Side-chain swaps in a minibinder against a Campylobacter concisus relaxase

Our target was a relaxase/mobilization nuclease domain-containing protein from Campylobacter concisus, possibly just one domain of it. The site was a largely hydrophobic patch where a helix meets strands, bordered by loops carrying charged side chains.

Target sequence: MLVKFLRTYTGGGLGSINYLLNERKAAGTARVIKGDENLTRAIIKGITYKQKTCFGVLSFEEKYDFLTEEQKLKIIKDFERALLGEYMLERTNVLWVEHSDKDGRLELNFLIPKR

Starting binder, 73 residues long: SLVEILLAIADGMIEFARERLEENPDDDELRDAIAYLEKLRKRLKDLAARNGSEEEVLQIKQQMSKVFFSIIQ

Computed backbone of the complex, before any changes:
């Protein structure tokens, strides 16, 4: 498992959501695995001052189906706890989007609107 | 394990900060943050090698999160 942090787009990260979902969702190579796309968009739109989001990906060499859904959700939960800590975990909205468009390899993308 | 996840996070944080520094080579705060993250990663590796306590690992986690979230603007 490789962790990579990515640059966020200006304007609150709406461009990042579009990147994560638009063409790949229609092709069936992207899906929301955890979190709420509409809620995340609404939070980002509500930010009217200098704003920051954390954007990144968990990259795997293995295919998207080498893990069960439960195993993927456990990795997500453990990663959120490691990155955010217990206090912020309950107070932070995180959108997770699974990609498989690179030769079927598992990628777990995350977007965190920062308070 | 928590330590393995944190080592992967530290690698990602350091790489992100190094890419930012390449674009702004005179950013001393970013350079200091990279040096600190590298020190924390080394402490994590040492703890993993000697089976260090969960409390020691959690302290390093908090320090990593604090410095990284200060530099992701």
């Amino acid at each position: 498992m490789l962790v990579k942090f990515l640059r966020t787009y200006t304007g609150g990260g709406l461009g990042s959501i579009n990147y994560l979902l638009n063409e790949r969702k229609a092709a069936g190579t992207a899906r929301v695995i955890k979190g709420d796309e509409n809620l995340t968009r609404a939070i980002i739109k509500g930010i009217t001052y200098k704003q920051k989001t954390c954007f990144g990906v968990l990259s795997f060499e293995e295919k998207y189906d080498f893990l069960t859904e439960e195993q993927k959700l456990k990795i997500i939960k453990d990663f959120e706890r490691a990155l955010l800590g217990e206090y912020m975990l309950e107070r932070t909205n995180v959108l997770w989007v699974e990609h498989s468009d690179k030769d079927g390899r598992l990628e777990l993308n995350f977007l965190i609107p920062k308070r | 394990s928590l330590v393995e996840i944190l080592l992967a996070i530290a690698d990602g944080m350091i790489e992100f900060a190094r890419e930012r520094l390449e674009e702004n080579p005179d950013d001393d705060e970013l350079r200091d943050a990279i040096a600190y993250l590298e020190k924390l990663r080394k402490r994590l590796k040492d703890l993993a090698a000697r089976n260090g306590s969960e409390e020691e690992v959690l302290q390093i986690k908090q320090q990593m999160s604090k410095v990284f979230f200060s530099i992701i603007q």

All structures and binding effects here were computed, and none has been checked by experiment.

At the start, binder helix 1 laid L2, I5, L6 and I9 against the target helix around A82, and I9, M13 and F16 against target F5. Binder helix 3 lay over target F5, C54, A82 and L83. A script chose the swaps, and each variant was built on and compared with the best design so far, which we will call the reference.

1. We began with K61H in helix 3, where the lysine rested against target A82. The variant came out behind in the prediction. Histidine touched target L83 and hydrogen-bonded to the backbone of A82 and L83, so the contacts did not explain the setback.

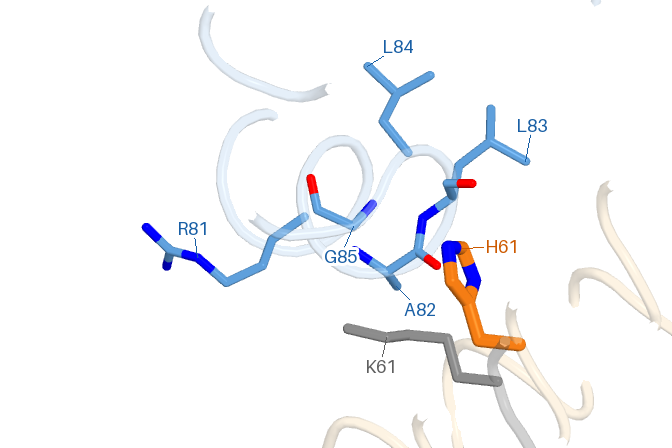
K61H beside target A82, L83 and L84, with the old side chain gray, the new one orange and target residues blue. In every panel, a dashed line is a polar contact in that particular model; the discussion ignores those that don't recur across predictions.

2. Next came G12A with F68M. The glycine, in helix 1, only grazed target V3 and F5, while the phenylalanine, in helix 3, leaned on target F5. The pair was predicted to be strongly deleterious. Alanine pressed against V3 and F5, methionine found no lasting contact, and binder S65 and F69 let go of target L83. An added methyl may have crowded the target strand, though the lost ring could also have mattered.

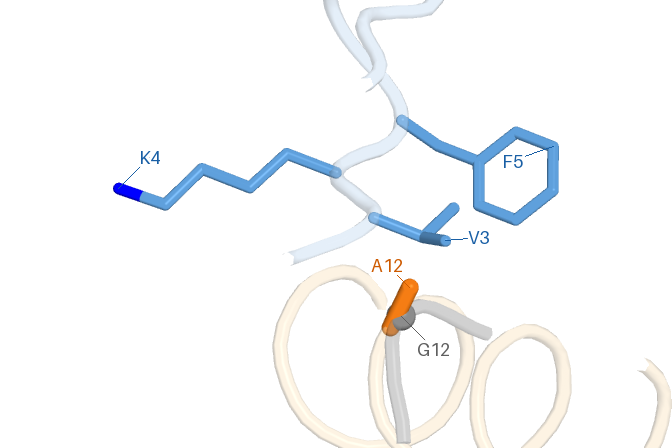
G12A next to target V3, K4 and F5.

3. This variant combined I9F, F69L and I72L. Binder I9 sat among target F5, F79, A82 and L83; binder F69 touched target C54, L83 and K114; and binder I72, in the tail, met C54. The prediction put it far behind, and the binder could not be placed reliably. Perhaps phenylalanine was too bulky at position 9, but that swap was not isolated.

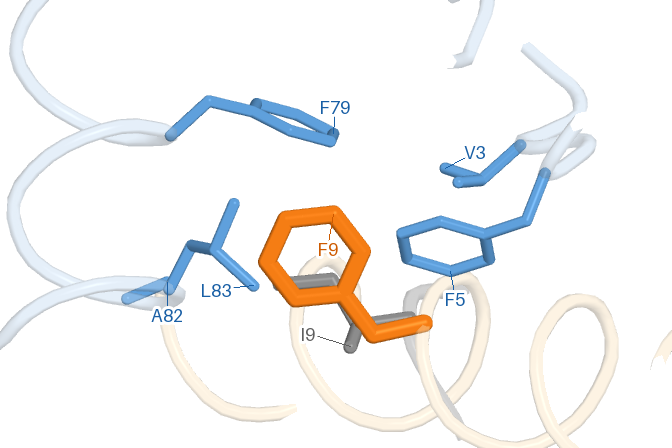
I9F among target F5, F79, A82 and L83.

4. A8K, L58W and F69L were tried together. Binder A8 brushed target M1 and V3, binder L58 had no stable partner, and binder F69 lay against target C54, L83 and K114. The variant came out ahead in the prediction and became the reference. Lysine hydrogen-bonded to the backbone of target M1, tryptophan covered target G85, and leucine traded the old contacts for a backbone hydrogen bond to target K52. Binder K61 also replaced binder S65 in bonding to the backbone of target L83. A wider footprint plausibly helped, although no single swap could be credited.

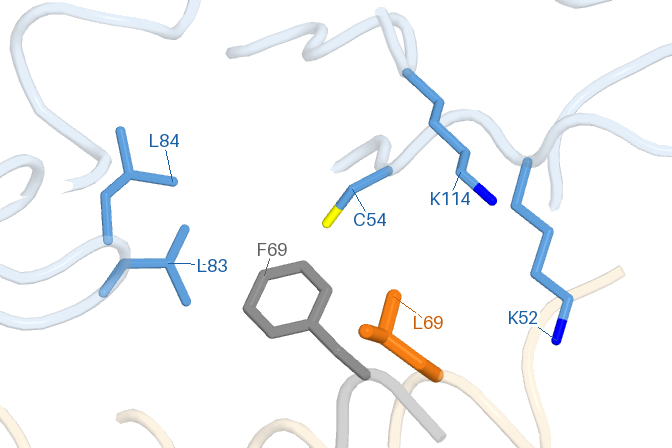
F69L with target K52, C54, L83 and K114.

5. E23Q changed a helix 1 glutamate that formed a salt bridge with target R7. It was predicted to be neutral and was not kept. Glutamine still hydrogen-bonded to the arginine, suggesting that an uncharged polar partner could serve here.

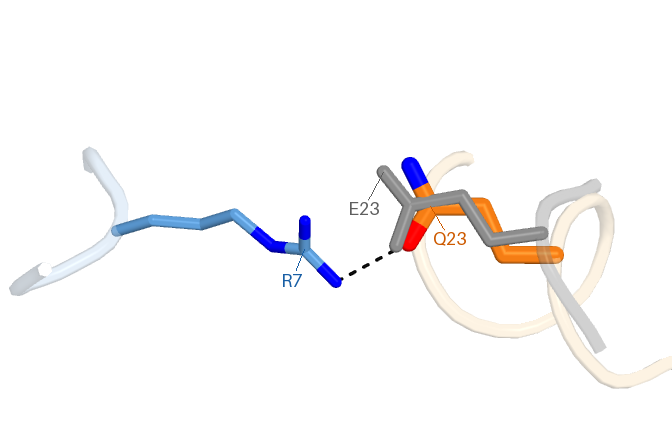
E23Q beside target R7.

6. Then came I9D, K61V and I72W. Binder I9 occupied the hydrophobic patch, binder K61 lay along target L83 and L84 with its hydrogen bond, and binder I72 now touched target K52. This set fell far behind in the prediction, with no trustworthy model of the complex. Burying a carboxylate is costly, making aspartate a likely culprit, though the other swaps may have contributed.

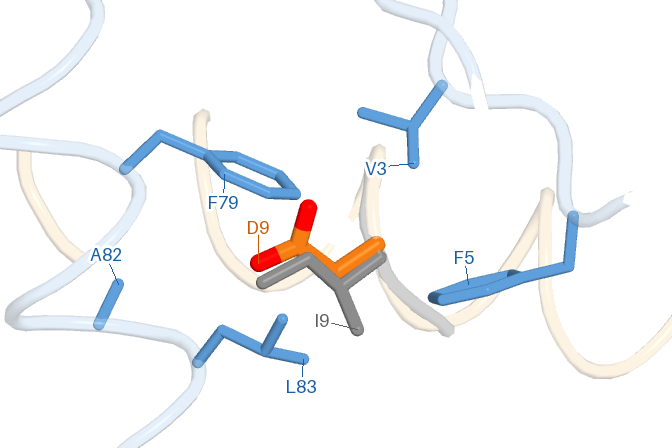
I9D, laid onto the earlier design's pose, among target F5, F79, A82 and L83.

7. G12N alone replaced the glycine that skimmed target V3 and F5. The predicted effect was strongly deleterious, and the binder's placement became uncertain. Together with the alanine variant, this suggested that helix 1 passed too close to the strand to fit a side chain here.

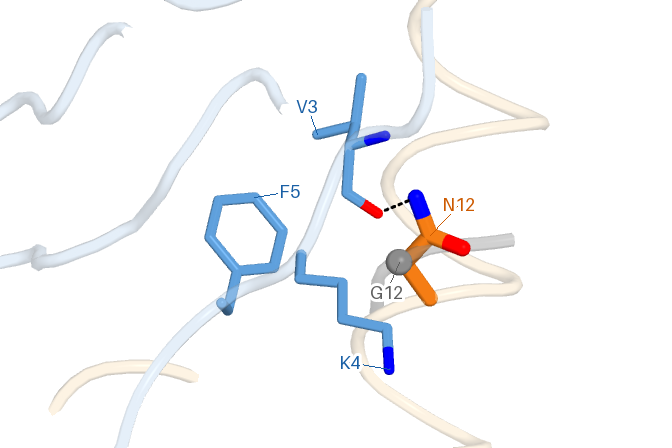
G12N next to target V3, K4 and F5.

8. K61I replaced the lysine that touched target L83 and L84 and bonded to the L83 backbone. It came out far behind in the prediction. Isoleucine contacted only target A82. Being shorter, branched and nonpolar, it could not offer that hydrogen bond. Since histidine had made backbone bonds and still trailed, lysine's reach or charge probably mattered too.

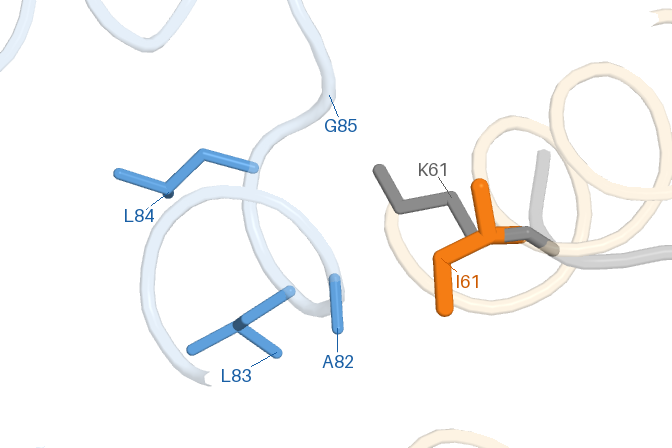
K61I near target A82, L83, L84 and G85.

9. S65L altered a helix 3 serine that by now only brushed target L83. The prediction was essentially level, and the reference stayed. Leucine also merely grazed L83, while other contacts, including binder K61's hydrogen bond, disappeared. The extra hydrophobic surface apparently found little to cover.

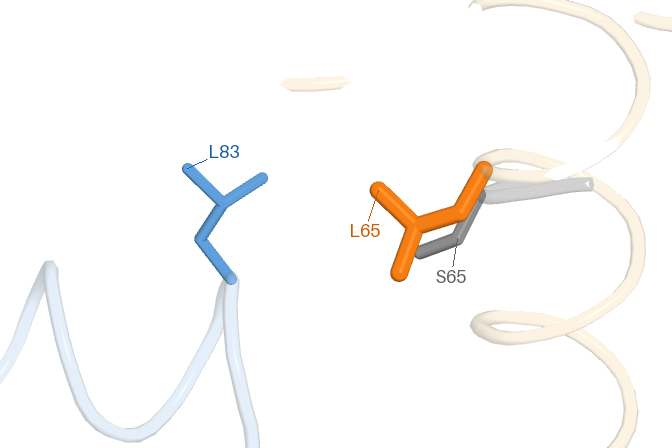
S65L beside target L83.

10. F68M returned, this time with I72V. The phenylalanine had rested on target F5 and the isoleucine on target K52. This pairing was predicted to be deleterious. Methionine kept contact with F5, but valine only skimmed target K52, C54 and K114, and binder W58 left target G85. Either the shorter tail residue or the loss of aromatic packing could have been responsible.

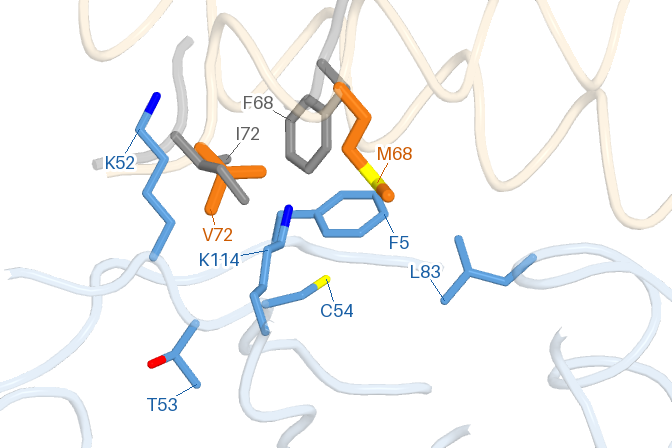
I72V and F68M with target F5, K52, C54 and K114.

11. W58Y, S70D and Q73T came as a set. The tryptophan lay on target G85, while the serine and terminal glutamine made glancing contacts around target K52. The variant trailed the reference in the prediction. Neither tyrosine nor aspartate held a steady contact, and threonine just grazed K52. Losing the broad indole ring was one plausible cause, though it was not tested separately.

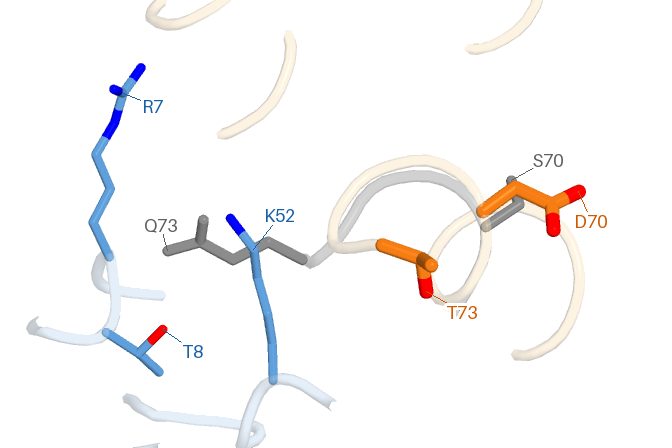
Q73T and S70D with target R7, T8 and K52.

12. D26G, in a binder loop, and Q62R, in helix 3, changed residues with no stable target contact. They were predicted to be beneficial together, and both were carried forward. Neither new residue engaged the target steadily, so direct contacts offered no explanation. Changes in loop geometry or overall charge were possibilities.

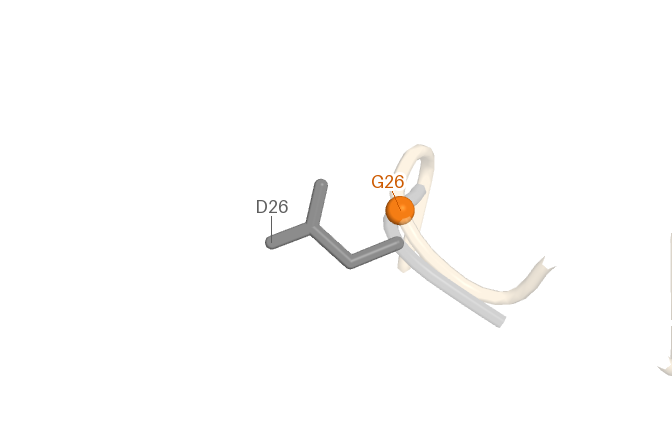
D26G, with no target residue near enough to draw.

13. S65E revisited the serine at the edge of target L83. It came out ahead in the prediction and joined the reference. Glutamate formed a salt bridge with target R115. Because leucine had made little difference here, complementary charge seemed a likelier reason than size.

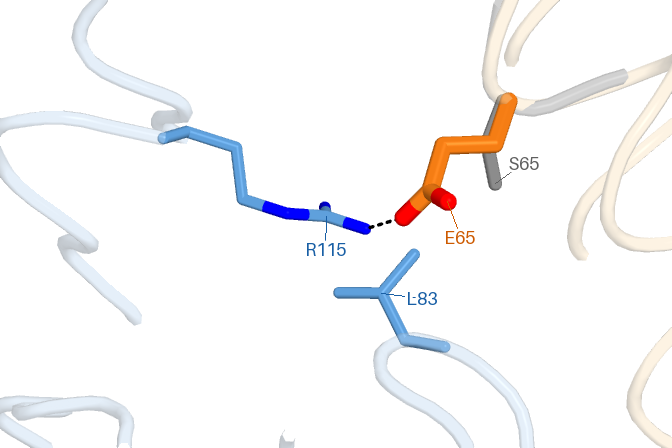
S65E with target L83 and R115.

14. R20E was paired with I72F. The helix 1 arginine lay against target R7 despite their like charges, and the isoleucine touched target K52 and C54. The prediction placed the pair behind. Glutamate did form a salt bridge with R7, and phenylalanine met target F5 and C54. However, binder I9 lost F5, and binder E54 and W58 lost target R81. The larger ring may have shifted the binder, but the two swaps could not be separated.

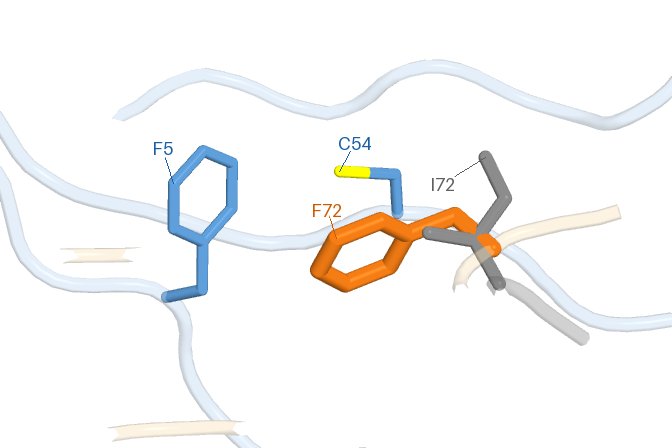
I72F near target F5 and C54, with the old binder laid onto the new pose.

15. I5V and I9V each removed a carbon from a helix 1 side chain. Binder I5 touched target D78, F79 and A82, and binder I9 touched target F5, F79, A82 and L83. The combination was predicted to be deleterious. Position 5 no longer reached D78, and position 9 lost A82 and L83. The valines probably left the hydrophobic surface less well filled.

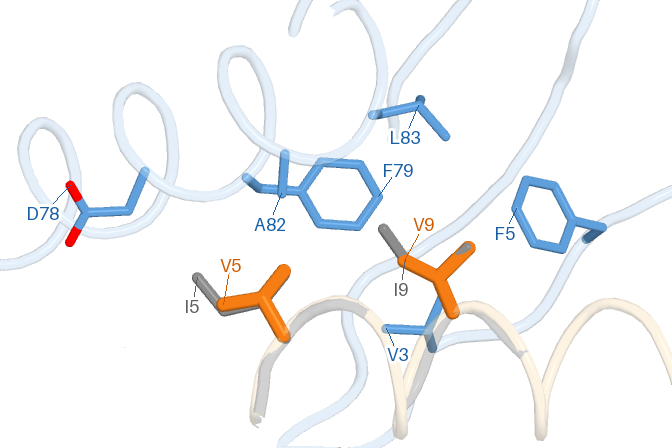
I9V and I5V against target F5, D78, F79, A82 and L83.

16. E54K reversed the charge of a helix 3 glutamate that was salt-bridged to target R81. The predicted effect was neutral, leaving the reference in place. Lysine found no stable partner, which suggested that this peripheral bridge contributed little.

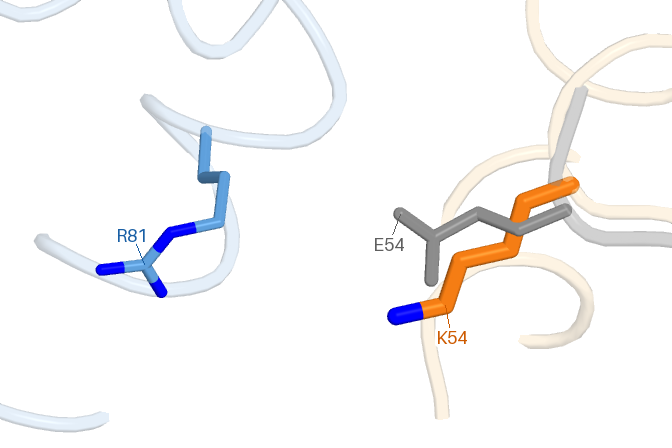
E54K beside target R81.

The best design overall was variant 13, which carried A8K, D26G, L58W, Q62R, S65E and F69L. It came out far ahead of the start in the prediction, with a confidently modeled interface.

Final sequence: SLVEILLKIADGMIEFARERLEENPGDDELRDAIAYLEKLRKRLKDLAARNGSEEEVWQIKRQMEKVFLSIIQ

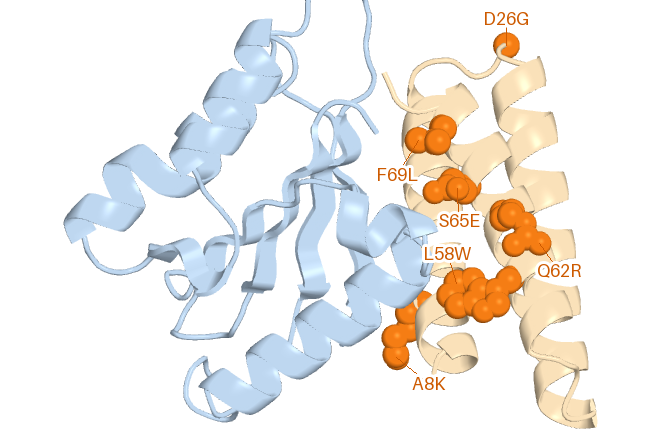
The final complex, with the target pale blue, the binder pale orange and side chains that differ from the start as orange spheres.

So what did this target want? The predictions favored a closely fitted hydrophobic center, with isoleucines at binder positions 5 and 9 against the target helix and glycine at 12 beside the strand. Binder M13, F16 and F68 surrounded target F5, and isoleucine at 72 met target K52 and C54. Around that center, they favored lysine at 61 for the backbone of target L83 and L84, and glutamate at 65 for target R115. Lysine at 8, tryptophan at 58 and leucine at 69 were supported only as a group, as were glycine at 26 and arginine at 62. The salt bridges from binder positions 23 and 54 appeared dispensable.

The predictions argued against adding a side chain at binder position 12 or replacing the lysine at 61. With less certainty, because those swaps came in combinations, they also disfavored shrinking position 5, resizing or charging position 9, resizing position 72, and giving up the aromatic ring at 68.